Student: The target is a DUF6965 domain-containing protein from Bacteroidota.

Target sequence: MNYSSKAEWSAELTRLKQFFSTTEIPAPGEHQIDEASKIKDLKIAIQTFMTRAEDNVGNPVFQGTLYGLQKIEKYIEKYNASK

Starting minibinder: MSEEEKELEFRRELRKLMVETLDETMRLAKEDAKRKGISLEEYIEENAEVFSMIIKIFRLVKELV

The predicted pose of the binder on its target:
Amino acid sequence: MNYSSKAEWSAELTRLKQFFSTTEIPAPGEHQIDEASKIKDLKIAIQTFMTRAEDNVGNPVFQGTLYGLQKIEKYIEKYNASK
Amino acid sequence: MSEEEKELEFRRELRKLMVETLDETMRLAKEDAKRKGISLEEYIEENAEVFSMIIKIFRLVKELV
């Protein structure tokens, strides 16, 4: 990683928060065909994070983010089962 | 509730959870950086692995909602 990468990460986190807070929700249907694949990729990424967090029990960012990701995973599973 | 209403509620609630998760992540990062006597930017660089994984996950959720 070069020194410009840390500014890039901070800017990206800011853009993501703004997206989730303010961006208009897409019309239903455009994501229906790809949802299963996207959910699969997301669950794999969350599982990878949880595994890495087990090796970093003293890192508060790993542990605190884990709580949020577990809630997100459970909510996605609830939604997927309800349809 | 119709399928369209279920999908919109899913996207709305998931977005709320993402903002809450991001806010908590950054709060904890600021606190840990302060305890370690370094800037937030230095903290992110020293913990690049965790932040890159977080960003990857958030980008995947963005594609879903």

Tutor: All structures and outcomes here come from computation, not from experiment.

Student: The first trial is L60A, in the binder's second helix, where leucine rests against target D41 and L42. Should it be considered a downgrade from the start?

Tutor: No, it is predicted to be essentially a lateral move, so the start remains the running best. Alanine keeps target L42 and gives up D41, which suggests the leucine's extra reach adds little.

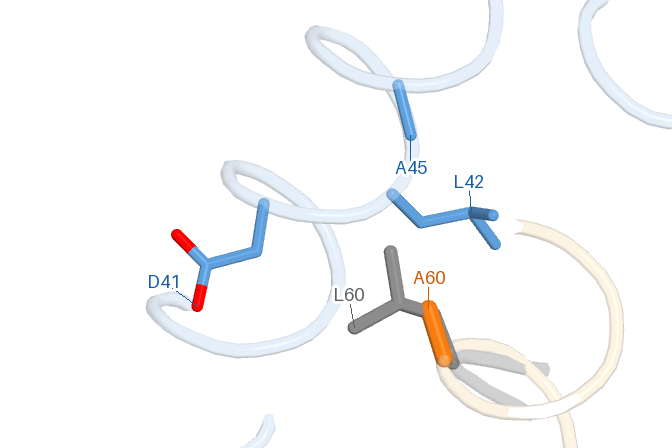
L60A beside target D41, L42 and A45, with the old side chain gray, the new one orange and target residues blue. Here and below, any dashes link polar atoms that lie close in one sampled model; some don't hold up in repeat predictions, and the text doesn't count them.

Student: Next come K6E, I57A and K62A. Binder K6, in the first helix, grazes target Y79 and S82. In the second, I57 meets target A45, I46, F49 and L69, and K62 meets F19 and F20. Is weaker binding predicted?

Tutor: Yes, weaker binding is predicted, and the set is dropped. Binder E6 only grazes target Y79, A62 keeps both phenylalanines, and A57 loses A45 and I46. Thinner hydrophobic packing may be responsible, but no replacement is tested alone.

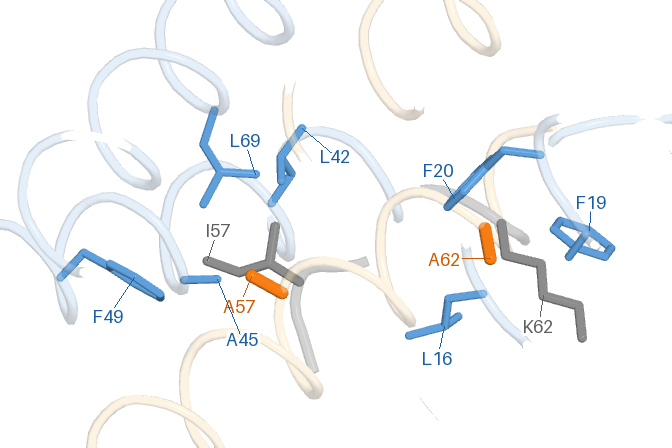
I57A and K62A with target F19, F20, A45, F49 and L69.

Student: Binder E13 and L17, in the first helix, both touch target Y75, with L17 also reaching I72, while K62 lies against target F19 and F20. True or false: E13F, L17Y and K62Y together are predicted to favor binding.

Tutor: False; they are predicted to disfavor it and are discarded. The rings keep the same partners, while binder L14 loses target I72. Their bulk may shift the helices without finding anything new to hold.

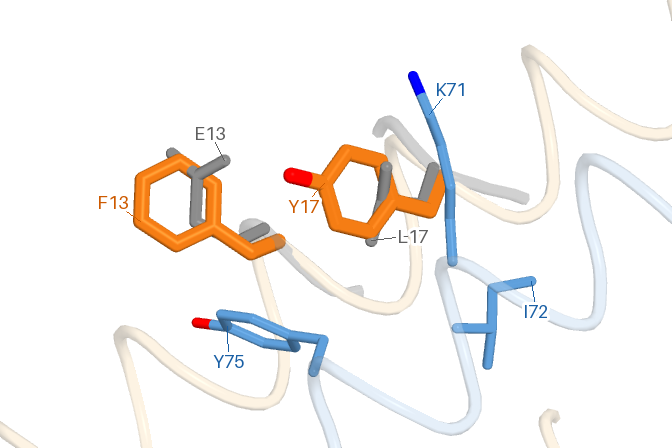
L17Y and E13F with target K71, I72 and Y75.

Student: Binder E45, in the second helix, forms a salt bridge with target K6. What is your verdict on E45Q: a help, a hindrance, or neither?

Tutor: Neither, really, in the predictions, so E45 stays. Glutamine loses the bridge but lies against target Y3 and K6. That charge pair seems dispensable.

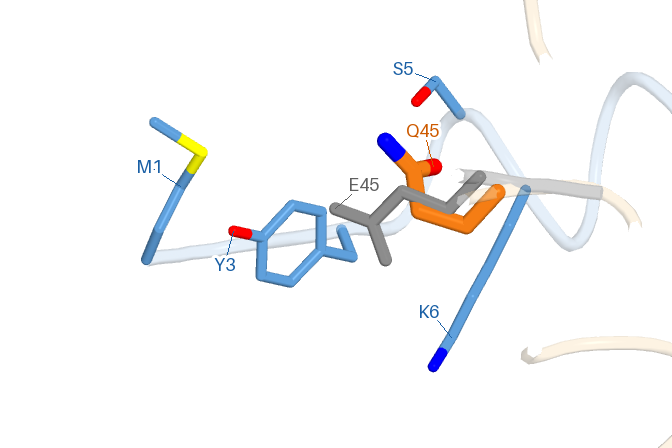
E45Q with target Y3 and K6.

Student: Now D32E, V50T and I57V. Binder D32, in the first helix, touches target P60. In the second, V50 touches target F49 and F62, and I57 touches A45, I46, F49 and L69. Would you expect these to destabilise the complex?

Tutor: No, the complex is likely stabilised, and this becomes the running best. Binder E32 keeps target P60, T50 keeps F62, and V57 keeps A45 and L69, while binder L28 gains target V61. Several contacts disappear, so the gain has no clear explanation or single source. Valine may preserve useful bulk that alanine lacks at position 57.

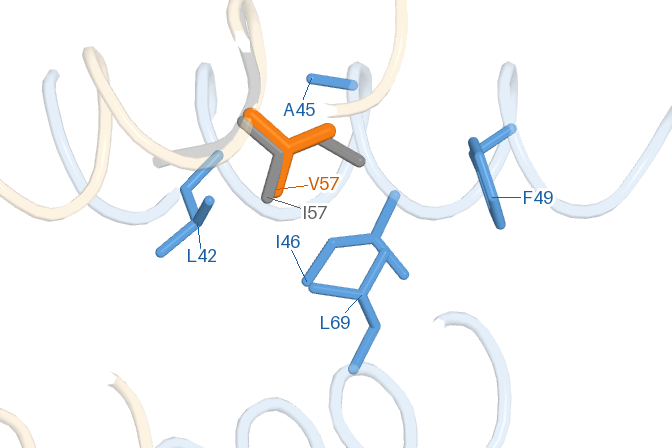
I57V with target A45, I46, F49 and L69.

Student: Should K62R, replacing the binder lysine that lies against target F19 and F20, be considered a downgrade from the new running best?

Tutor: No, the prediction is a lateral move, and lysine stays. Arginine keeps both rings and also touches target L16. Both side chains have long aliphatic stems, which probably serve equally well here.

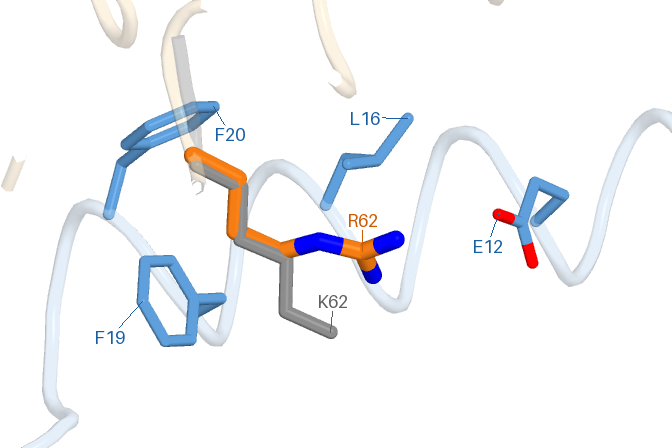
K62R with target L16, F19 and F20.

Student: Binder A48, in the second helix, only brushes target W9. Is the A48L variant expected to bind less well?

Tutor: No, comparable binding is expected, and it is not carried forward. Leucine makes fuller contact with target W9, but other binder residues already cover that ring, perhaps leaving little to gain.

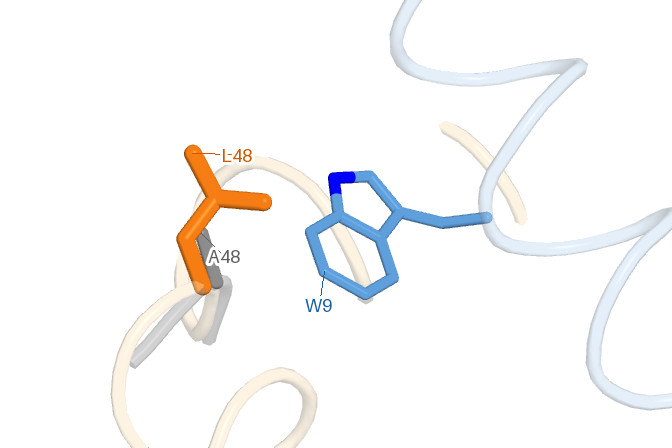
A48L with target W9.

Student: Binder F10, in the first helix, sits against target Y75, I76 and Y79. True or false: F10L is expected to favor binding.

Tutor: False; predicted binding is about the same, so F10 stays. Leucine loses target I76 but holds both tyrosines. A hydrophobic side chain apparently suffices, even without a ring.

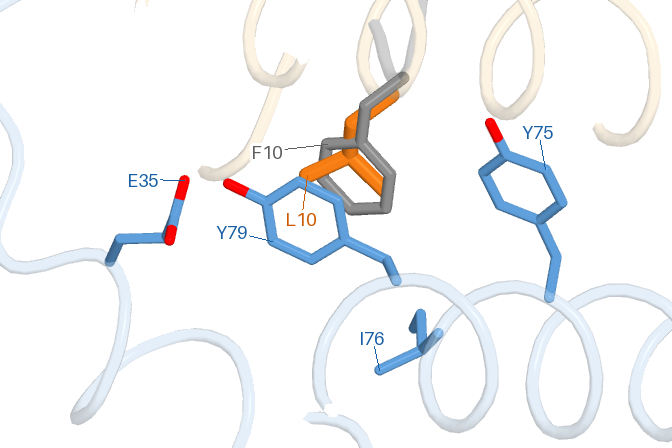
F10L with target Y75, I76 and Y79.

Student: What is your verdict on L8F, E45D and R59L together? Binder L8, in the first helix, touches target I25. In the second, E45 and R59 form salt bridges with target K6 and E12, respectively.

Tutor: Neither help nor hindrance is predicted, and the running best stands. Binder F8 keeps target I25, D45 touches K6 without a bridge, and L59 only skims E12 and L16. Both bridges seem to matter little, unless the phenylalanine offsets their loss.

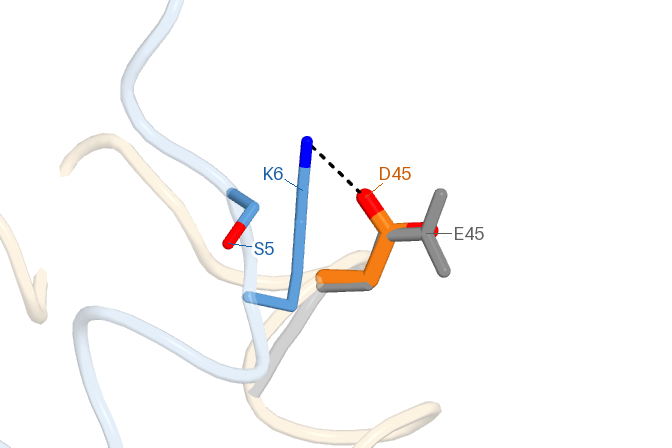
E45D with target S5 and K6.

Student: Binder E7, in the first helix, lies close to target E35. Would you expect E7S to destabilise the complex?

Tutor: No, the complex is likely stabilised, and E7S joins the running best. Serine hydrogen-bonds to target E35, so the probable reason is that repulsion between two acids gives way to a favorable polar contact. Hydrogen bonds also appear from binder R15 to the backbone of target F19, and from binder T50 to target N59.

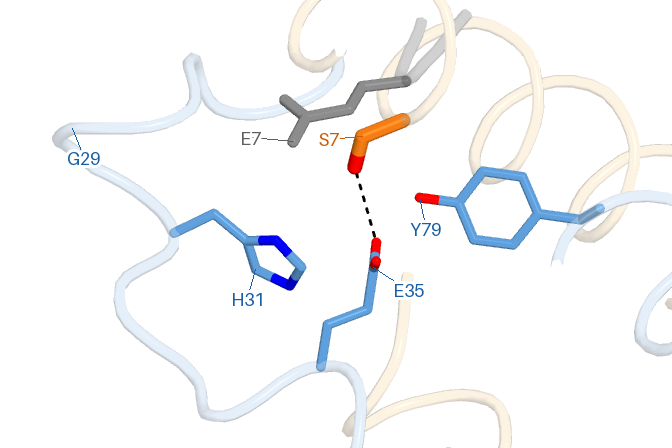
E7S with target H31, E35 and Y79.

Student: The binder's own K6 now hydrogen-bonds to the backbone of target S82. Should K6P be considered a downgrade?

Tutor: Yes, a predicted downgrade, so lysine stays. Proline loses that bond and merely grazes target Y79, while binder S7 loses its bond to target E35 and L8 leaves target P28. Proline lacks a backbone amide hydrogen and may distort this part of the first helix.

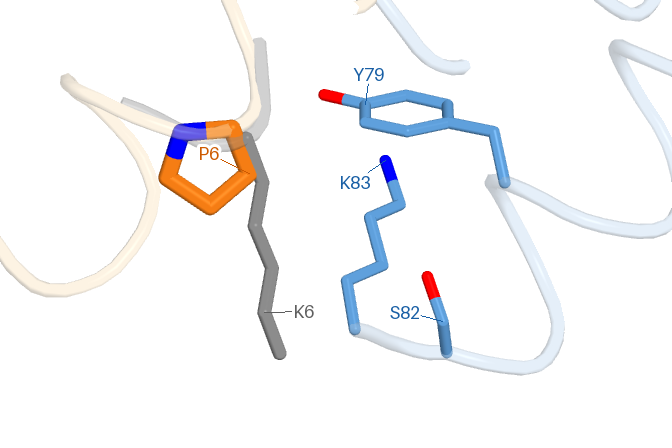
K6P with target Y79, S82 and K83.

Student: Binder I54, in the second helix, nestles against target F49 and T65. Is weaker binding expected with I54V?

Tutor: Yes, weaker binding is expected, and isoleucine is retained. Valine keeps target F49 but no longer reaches T65. It is just one carbon smaller, which suggests a close fit that needs isoleucine's full length.

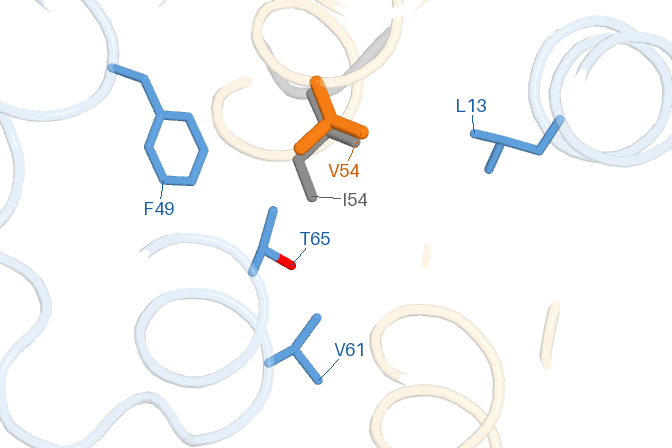
I54V with target F49 and T65.

Student: Binder L14, in the first helix, touches target I72. In the second, E41 touches target K6, and L60 touches D41 and L42. True or false: L14K, E41Q and L60R are predicted to favor binding.

Tutor: False; they are predicted to disfavor it strongly and are rejected. Binder K14 leaves target I72 for Y75, I76 and a salt bridge with E35. Binder R60 bridges to target D41 but loses L42, and Q41 keeps target K6. The bond from binder S7 to target E35 also goes. New charge pairs probably cannot repay the disturbed hydrophobic packing, though the blame cannot be assigned to one replacement.

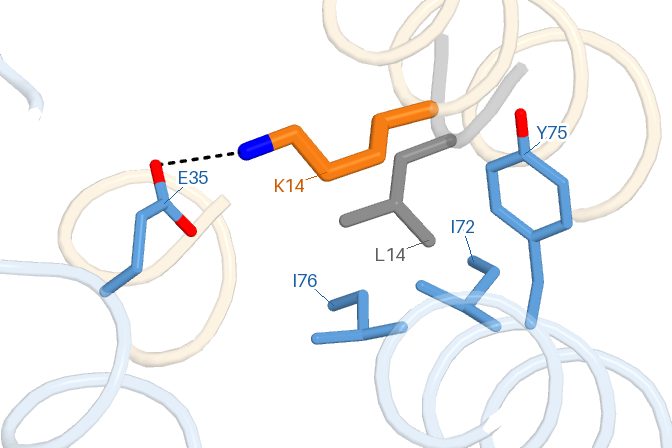
L14K with target E35, I72, Y75 and I76.

Student: Could you give me your verdict on E3A, R15W and F58W? In the binder's first helix, E3 brushes target K83, while R15 bonds to the backbone of target F19 and lies along F19, F20 and I25. In the second, F58 meets target L13, L16 and T65.

Tutor: A predicted hindrance, so none is kept. Binder A3 has no steady contact, and W15 keeps target F20 and I25 but loses F19 and the backbone bond. Binder W58 trades target T65 for K17 and F20. Binder R11 also loses target P26 and H31, so the two large rings may be displacing the first helix.

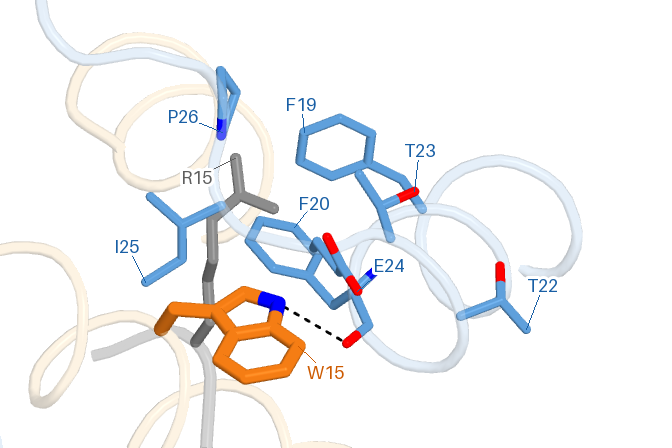
R15W with target F19, F20 and I25.

Student: Take S7G, L14F and E20K, all in the first helix. Binder S7 bonds to target E35, L14 touches target I72, and E20 forms a salt bridge with target K71. Would you expect them to destabilise the complex?

Tutor: Yes, it is likely destabilised by a large margin, and the running best holds. Glycine loses the bond and only skims target Y79, binder F14 meets target L42, I72 and I76, and K20 puts a positive charge beside target K71. A looser helix, crowding and repulsion could each contribute.

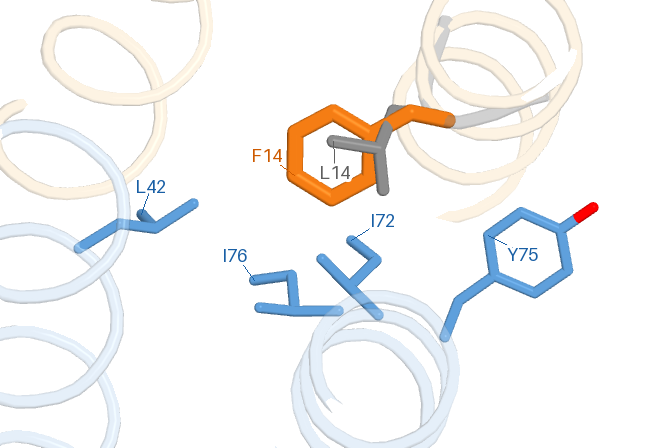
L14F with target L42, I72 and I76.

Student: Should R15E, A29T and S52N be considered a downgrade? Binder R15 holds target F19, F20 and I25, A29 in the same helix grazes target V61, and S52 in the second touches target W9.

Tutor: Yes, a large predicted downgrade, and they are set aside. Binder T29 and N52 keep their partners, but E15 retains only target F20, and binder R11 again loses target P26 and H31. Glutamate is shorter than arginine and cannot donate its hydrogen bond, making R15E the plausible, though unproven, cause.

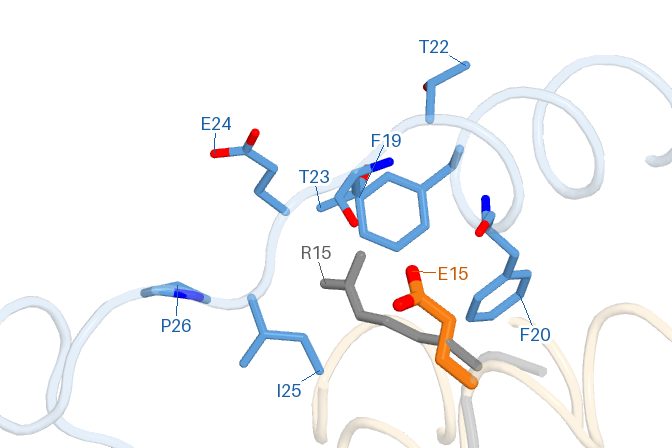
R15E with target F19, F20 and I25.

Student: Which design is best overall?

Tutor: The one carrying E7S, D32E, V50T and I57V. It is predicted to bind far better than the start, with a confidently modelled interface.

Final sequence: MSEEEKSLEFRRELRKLMVETLDETMRLAKEEAKRKGISLEEYIEENAETFSMIIKVFRLVKELV

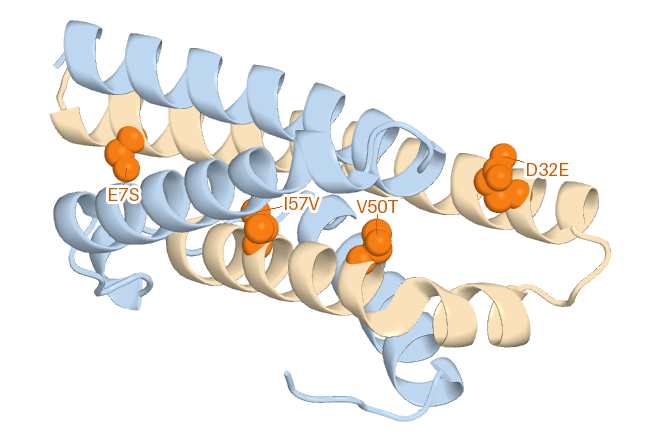
The final complex, with the target pale blue, the binder pale orange and side chains that differ from the start as orange spheres.

Student: So what does this target want from a binder?

Tutor: The predictions favor closely fitted hydrophobic side chains, supported by specific polar contacts. The clearest evidence is for isoleucine at binder position 54 against target F49 and T65, serine rather than glutamate at 7 beside target E35, and lysine rather than proline at 6 near target S82.

Less directly, the grouped replacements favor leucine at binder position 14 against target I72, arginine at 15 along target F19, F20 and I25, and an acid at 20 facing target K71. They also favor binder E32, T50 and V57 as a set, facing target P60, F62, and A45 with L69, respectively. Lysine or arginine suits binder position 62.

Binder positions 10, 45, 48 and 60 tolerate the single replacements tried, without predicted gain. The predictions argue against placing like charges together, putting helix breakers in the first helix, trading hydrophobic contacts for salt bridges, and adding several large rings at once.